Researcher: The target is a DUF1330 domain-containing protein from Flavobacteriaceae.

Target sequence: MNRGYLIENYTVTDNKNYIPPVKAINKILEKFNGKFLVATPKAKTLFGSPLEVVLVMEFKSVDNAYEFHTSKEYGNYKKLYENTTQGWICLAPEYIKK

Starting minibinder: NKDNEAVVKALEAEVEKLAAEKKKLEEDDRKAFVAKLEKALAKVMKALDERKGLTKEEKKRLNVLSYELAFMIMDVQPN

The two are predicted to dock like this:
Amino acid sequence: MNRGYLIENYTVTDNKNYIPPVKAINKILEKFNGKFLVATPKAKTLFGSPLEVVLVMEFKSVDNAYEFHTSKEYGNYKKLYENTTQGWICLAPEYIKK
Amino acid sequence: NKDNEAVVKALEAEVEKLAAEKKKLEEDDRKAFVAKLEKALAKVMKALDERKGLTKEEKKRLNVLSYELAFMIMDVQPN
């Protein structure tokens, strides 16, 4: 089964309310067998206008990444992230060469 | 304000030292290290809340430090 990735790029708009859910998220990610490949609040711009926070989370499949994103466990923190950040989130499948 | 710049630089240095320490961390020391990270985070948040005259750039640097500390706590804390 091909891996799946949840990719996020955002800026923080409410620092105080952003910090607590960040500290808690790894426990939830582990329940869904996900792990951070990238988690940095100081992404270096090479071109265009990327936002300062870049997250890349790897899961065993795109479906598994979607299950994490839509889970009850993540849902409590999802609203906090949405209210304290501005940016984008997407799902992407692993690039597989034949 | 020169006092504010000195405080921000001192906090930047402290966070950099903690990031290096994290790279060498053994499993048994995780709880103690999280306590160090929480103390540093509290200092950054206190500076954001209480220091007057912070420039826009100084506030941004302190915010980034708070996110870095939160990410380290997220990564290191025991399950």
């Amino acid at each position: 089964m091909n891996r799946g990735y949840l990719i996020e790029n955002y800026t923080v708009t409410d620092n105080k309310n952003y910090i607590p859910p960040v500290k808690a998220i790894n426990k939830i990610l582990e329940k869904f067998n996900g792990k951070f490949l990238v988690a940095t609040p100081k992404a270096k711009t090479l071109f265009g206008s990327p936002l300062e926070v870049v997250l890349v989370m790897e899961f065993k499949s795109v479906d598994n990444a979607y299950e994490f994103h839509t889970s009850k466990e993540y849902g409590n923190y999802k609203k906090l992230y949405e209210n304290t950040t501005q940016g984008w989130i997407c799902l992407a499948p692993e690039y597989i060469k034949k | 304000n020169k006092d504010n710049e000195a405080v921000v630089k001192a906090l930047e240095a402290e966070v950099e030292k903690l990031a290096a320490e994290k790279k060498k961390l053994e499993e048994d020391d995780r709880k103690a290290f999280v306590a160090k990270l929480e103390k540093a985070l509290a200092k950054v948040m206190k500076a954001l809340d209480e220091r007057k005259g912070l420039t826009k750039e100084e506030k941004k640097r302190l915010n980034v430090l708070s996110y870095e500390l939160a990410f380290m706590i997220m990564d290191v804390q025991p399950n």

Modeller: Every structure here, and every gain, loss or unchanged result, is computed rather than measured.

Researcher: The first round is E68Y+A70Y+F71L+M74W. Binder E68 forms a salt bridge with target K42, A70 touches target I19 and V22, F71 lies against target V22, A39, T40, P41 and V53, and M74 meets target I25, N26 and F36. How would this variant fare?

Modeller: Likely worse than the start, which stays the best design so far. The variant cannot be placed reliably on the target. Three bulkier side chains may crowd the interface.

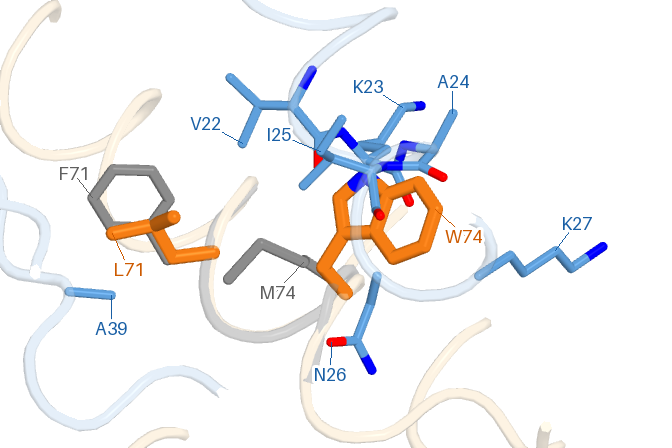
M74W+F71L overlaid on the earlier pose, with old side chains gray, new ones orange, and target residues including V22, I25 and N26 blue. Here and below, any dashes link polar atoms that lie close in one sampled model; the text counts only contacts that most of the models share.

Researcher: Binder N63 hydrogen-bonds to target N15, and V64 rests against target K42. After N63L+V64M, how well is the binder predicted to bind?

Modeller: Probably less well than before. Its position is uncertain, but leucine cannot make asparagine's side-chain hydrogen bond, which may contribute.

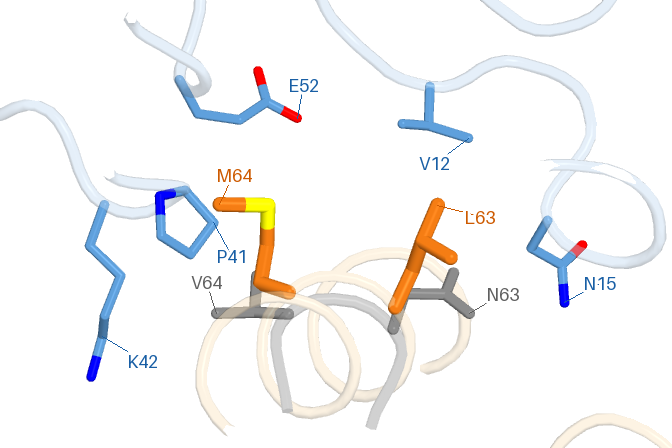
N63L+V64M with target V12, N15, P41, K42 and E52.

Researcher: On the binder's second helix, E38 forms a salt bridge with target K23, and L48 grazes target N15. What does E38V+L48A do to the modelled strength of the complex?

Modeller: It is predicted to weaken it. No dependable arrangement emerges, though losing the charge pair is a plausible cost.

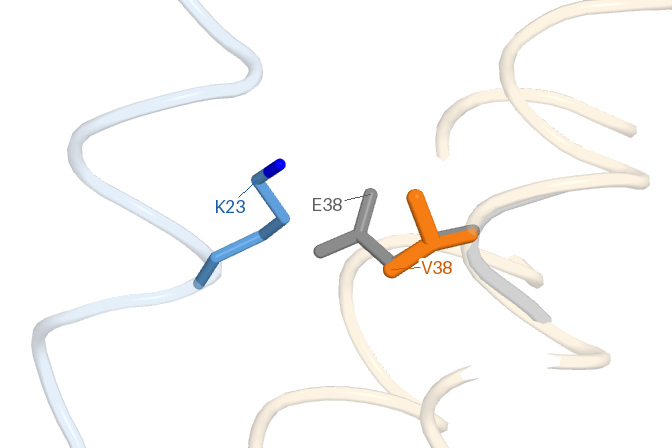
E38V overlaid on the earlier pose, with target K23.

Researcher: E38I+L41F replaces that same glutamate and binder L41, which only brushes target I19 and K23. Does it reduce the predicted hold?

Modeller: Yes, the computed hold is reduced. The new contacts are unclear, but isoleucine, like valine, offers target K23 no negative charge.

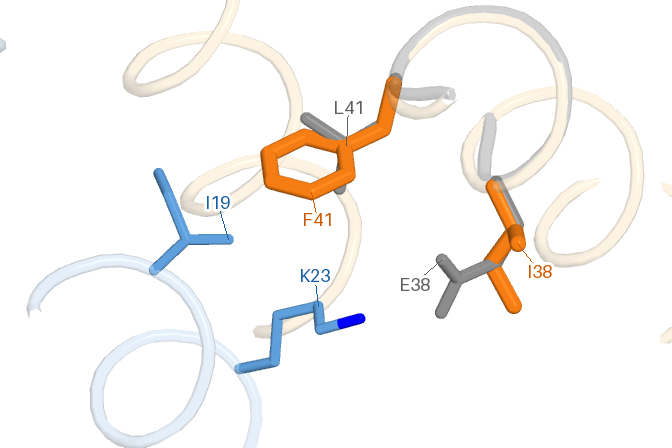
E38I+L41F overlaid on the earlier pose, with target I19 and K23.

Researcher: F71M+M74W changes the binder residues beside target P41 and F36, respectively. Does it leave the predicted affinity intact?

Modeller: No, predicted affinity drops, and the placement is unreliable. Methionine may fit less well than the flat ring, or tryptophan may be too large.

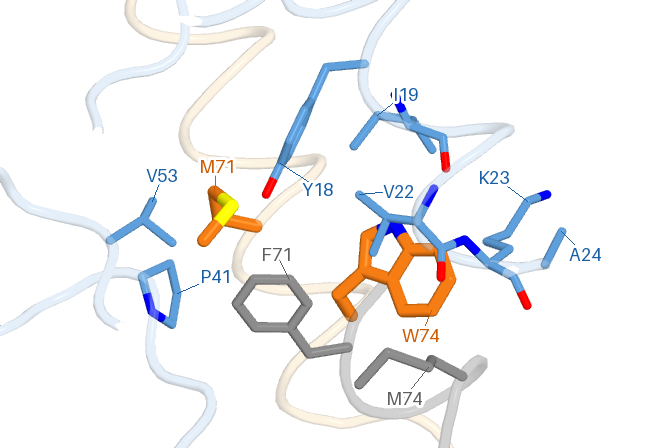
F71M+M74W overlaid on the earlier pose, with target residues including V22, P41 and V53.

Researcher: Binder M45 touches target K16, and A70 sits against target I19 and V22. Does M45D+A70D strengthen the modelled binding?

Modeller: No, binding is expected to get weaker. There is no trustworthy structure to inspect, but burying a charge against isoleucine and valine is usually costly.

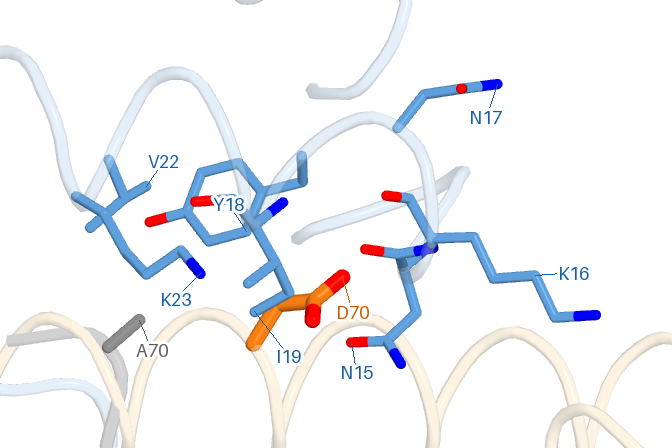
A70D overlaid on the earlier pose, with target residues including Y18, I19 and V22.

Researcher: Besides changing binder E38 and A70, E38D+D49W+A70I+Q77W replaces D49, which skims target K16, and loop residue Q77, which skims target K23. How would it compare with the best design so far?

Modeller: Likely worse, so the start is kept. The geometry is unresolved. Two tryptophans may be hard to accommodate, and isoleucine branches close to the backbone, which can be awkward in a helix.

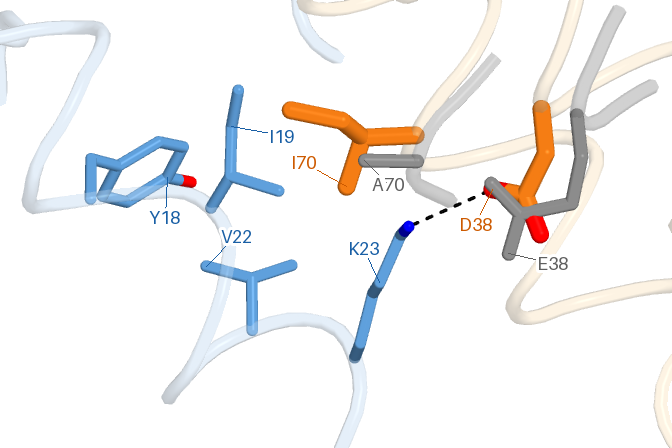
E38D+A70I with target Y18, I19, V22 and K23.

Researcher: E38D+V64T+A70L+D75E alters the binder's contacts with target K23, K42, I19 and V22, along with D75, which has no stable partner. How well is this one expected to bind?

Modeller: Probably about as well as before, so the edits are not kept. Binder D38 retains the salt bridge, T64 adds target P41, and L70 reaches target K23 as well as I19 and V22. However, binder Y67 loses target I19, F71 loses target V22, and I73 loses target K23. The gains and losses may cancel.

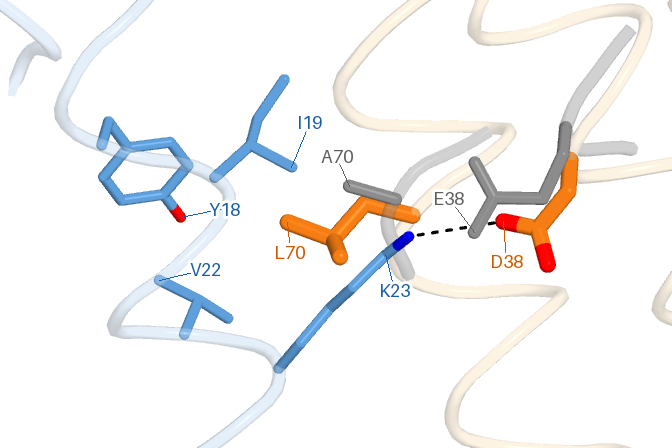
E38D+A70L with target Y18, I19, V22 and K23.

Researcher: Binder L48 and D49 lightly touch target N15 and K16, while E68 and F71 both meet target P41. What does L48V+D49G+E68L+F71Y do to the complex's predicted strength?

Modeller: It is expected to weaken it, and no clear binding mode appears. Glycine may loosen the second helix, leucine cannot pair with the charge of target K42, and tyrosine brings a hydroxyl to a largely nonpolar patch.

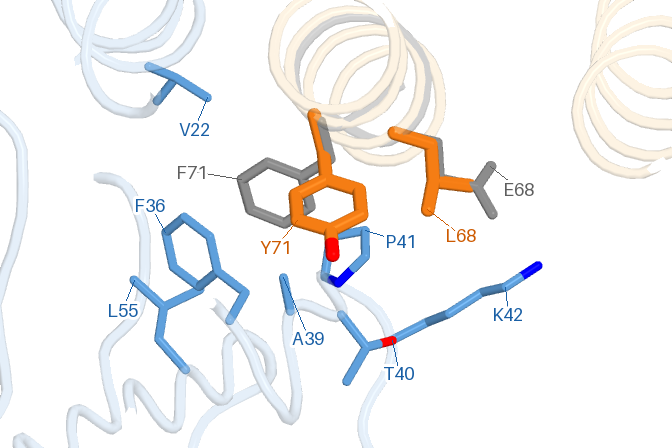
E68L+F71Y overlaid on the earlier pose, with target residues including A39, P41 and K42.

Researcher: Binder S66 and Y67 hydrogen-bond to target N15, and Y67 also contacts target V12, Y18, I19 and P41. Does S66G+Y67F+E68I+F71A, which again changes binder E68 and F71, reduce the computed hold?

Modeller: Yes, the predicted hold is reduced. The contacts cannot be read with confidence, but two hydroxyls, a charge and a ring go at once, and any could matter.

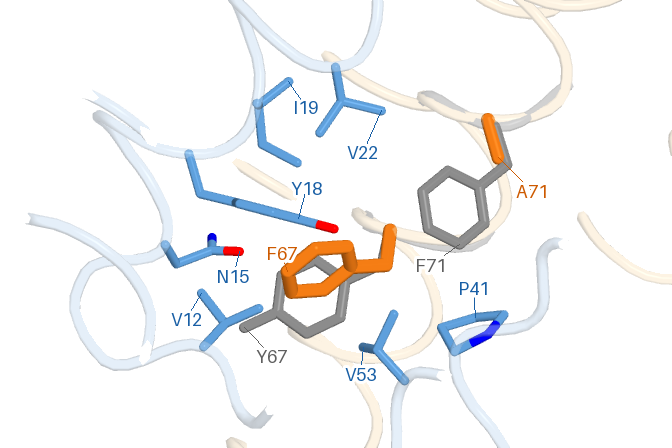
Y67F+F71A overlaid on the earlier pose, with target residues including N15, Y18 and P41.

Researcher: Binder L48 grazes target N15, and A70 presents just a methyl group to target I19 and V22. Does L48V+A70L leave the modelled affinity intact?

Modeller: No, predicted affinity actually increases, and this becomes the best design so far. Binder L70 spans target Y18, I19, V22 and K23, while V48 makes no lasting contact. Binder M45, F71 and M74 gain target I19, Y18 and V22, respectively, though some contacts go, including the hydrogen bond from S66 to target N15.

Leucine probably fills space that alanine leaves open. Still, it brings no net gain among the edits of round eight, so context appears to matter, and V48 may contribute.

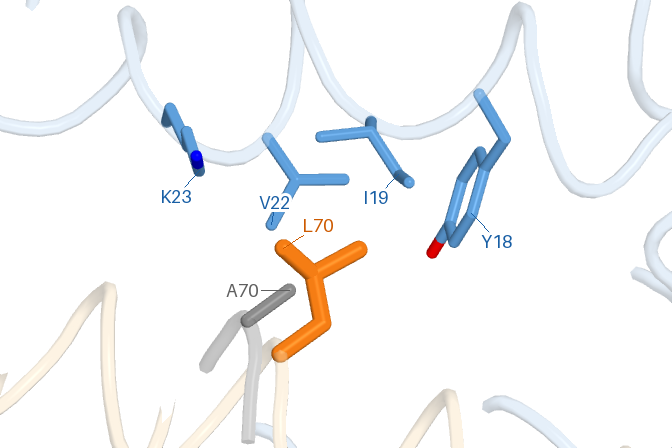
A70L with target Y18, I19, V22 and K23.

Researcher: In that design, binder L41 brushes target I19, E68 pairs with target K42, and L70 and F71 both cover target Y18 and V22. Does L41F+E68D+L70Q+F71D strengthen the predicted binding?

Modeller: No, computed binding gets far weaker, with no credible placement. Putting polar and charged groups at the hydrophobic centre of the interface is the likeliest cause.

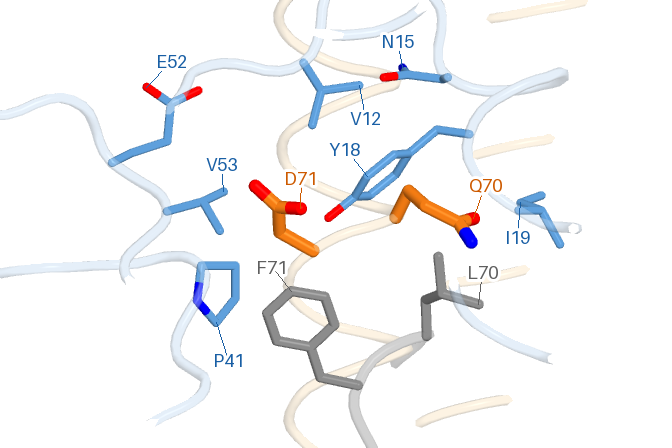
L70Q+F71D overlaid on the earlier pose, with target residues including Y18, I19 and V53.

Researcher: E68T+F71Y+I73A+D75Q changes the binder pair beside target P41, plus I73, which leans on target K23, and D75, which just reaches target N26. How would it fare?

Modeller: Likely far worse than the best design so far. Its contacts are uncertain. As in round nine, losing the acid at 68 comes together with tyrosine at 71, so their effects cannot be separated. Shortening I73 may cost packing too.

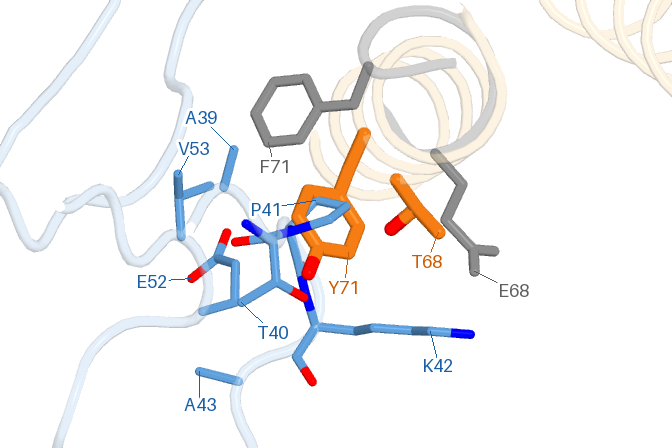
E68T+F71Y overlaid on the earlier pose, with target residues including P41, K42 and V53.

Researcher: Binder K36 has no regular partner on the target, whereas L70 covers target Y18, I19, V22 and K23. After K36E+L70A, how well is the binder predicted to bind?

Modeller: Probably less well, so L70 stays. The placement is doubtful, but the result fits the idea that leucine fills useful space. The charge reversal could also play a part.

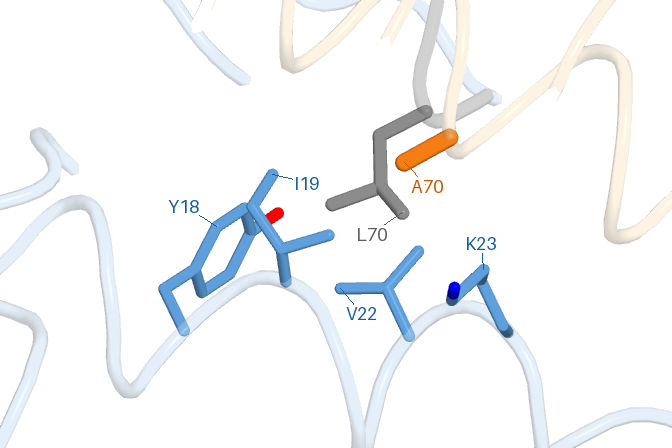
L70A with target Y18, I19, V22 and K23.

Researcher: The binder's own V7, A19 and K23 lie on its first helix and S66 on its third, and none now contacts the target consistently. What does V7A+A19K+K23E+S66F do to the modelled strength of the complex?

Modeller: It is predicted to strengthen it greatly, and all four edits are carried forward. Binder F66 lies across target N15, Y18 and I19. Binder Y67 gains hydrogen bonds to target E52 and the backbone of target V12, while it and N63 lose theirs to target N15.

Binder A7 and E23 make no steady contact, and K19 sits near the like charge of target K42, which is unlikely to help. The new ring is thus the most plausible source of the gain, although no variant isolates it.

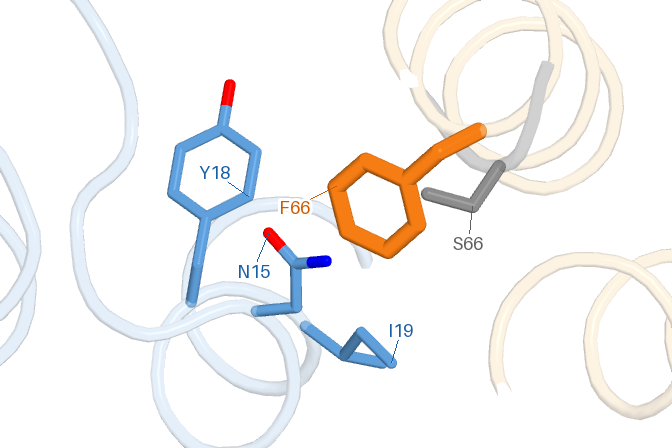
S66F with target N15, Y18 and I19.

Researcher: Binder M45 now rests on target K16 and I19, while binder A6, K22 and D28 have no persistent contacts there. Does A6K+K22I+D28E+M45E reduce the predicted hold?

Modeller: No, the computed hold is about the same, and the edits are not kept. Binder E45 only grazes target K16, and F66 loses target Y18. Binder Y67 gives up its new hydrogen bonds, but it and N63 regain those to target N15, which may compensate.

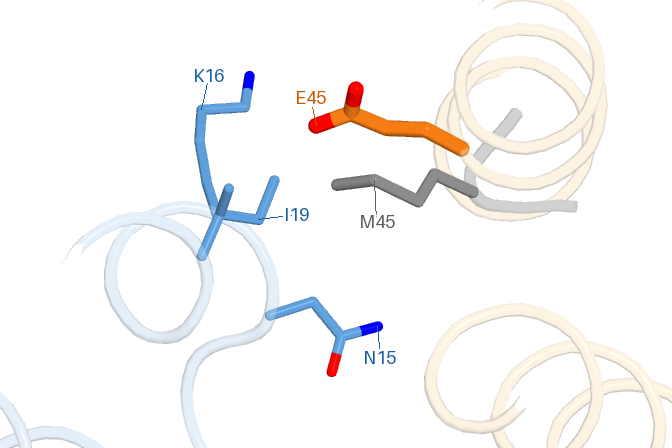
M45E with target N15, K16 and I19.

Researcher: Which design is best overall?

Modeller: The one carrying V7A+A19K+K23E+L48V+S66F+A70L. It is predicted to bind far better than the start, with a confidently modelled interface.

Final sequence: NKDNEAAVKALEAEVEKLKAEKEKLEEDDRKAFVAKLEKALAKVMKAVDERKGLTKEEKKRLNVLFYELLFMIMDVQPN

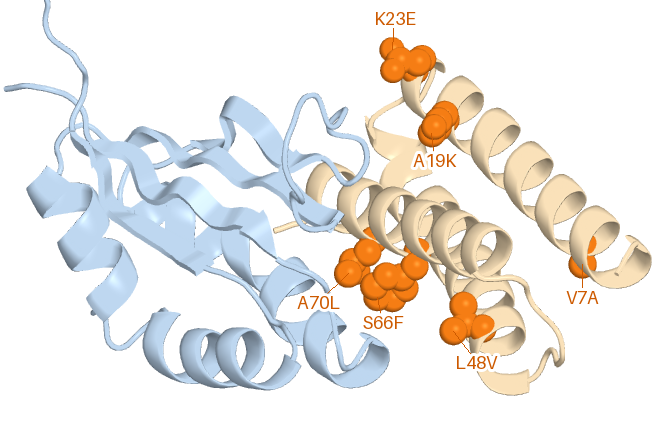
The whole final complex, with the target pale blue, the binder pale orange, and side chains that differ from the start as orange spheres.

Researcher: What does this target want from a binder?

Modeller: The predictions favor a hydrophobic face on the binder's third helix, with phenylalanine at 66 and leucine at 70 together covering target Y18, I19 and V22. Binder Y67 supplies both a ring and a hydrogen-bonding hydroxyl, F71 covers target A39 to P41 and V53, and the flexible M74 meets target I25 and F36.

At the edges, they favor acids at binder 38 and 68, facing target K23 and K42, with binder I73 also against target K23. Binder M45 and the hydrogen bonds to target N15 look more negotiable.

They disfavor variants that remove those acids, put polar residues at 70, replace F71 or place tryptophan at 74. Since every round combines edits, each of these single-position preferences is an inference.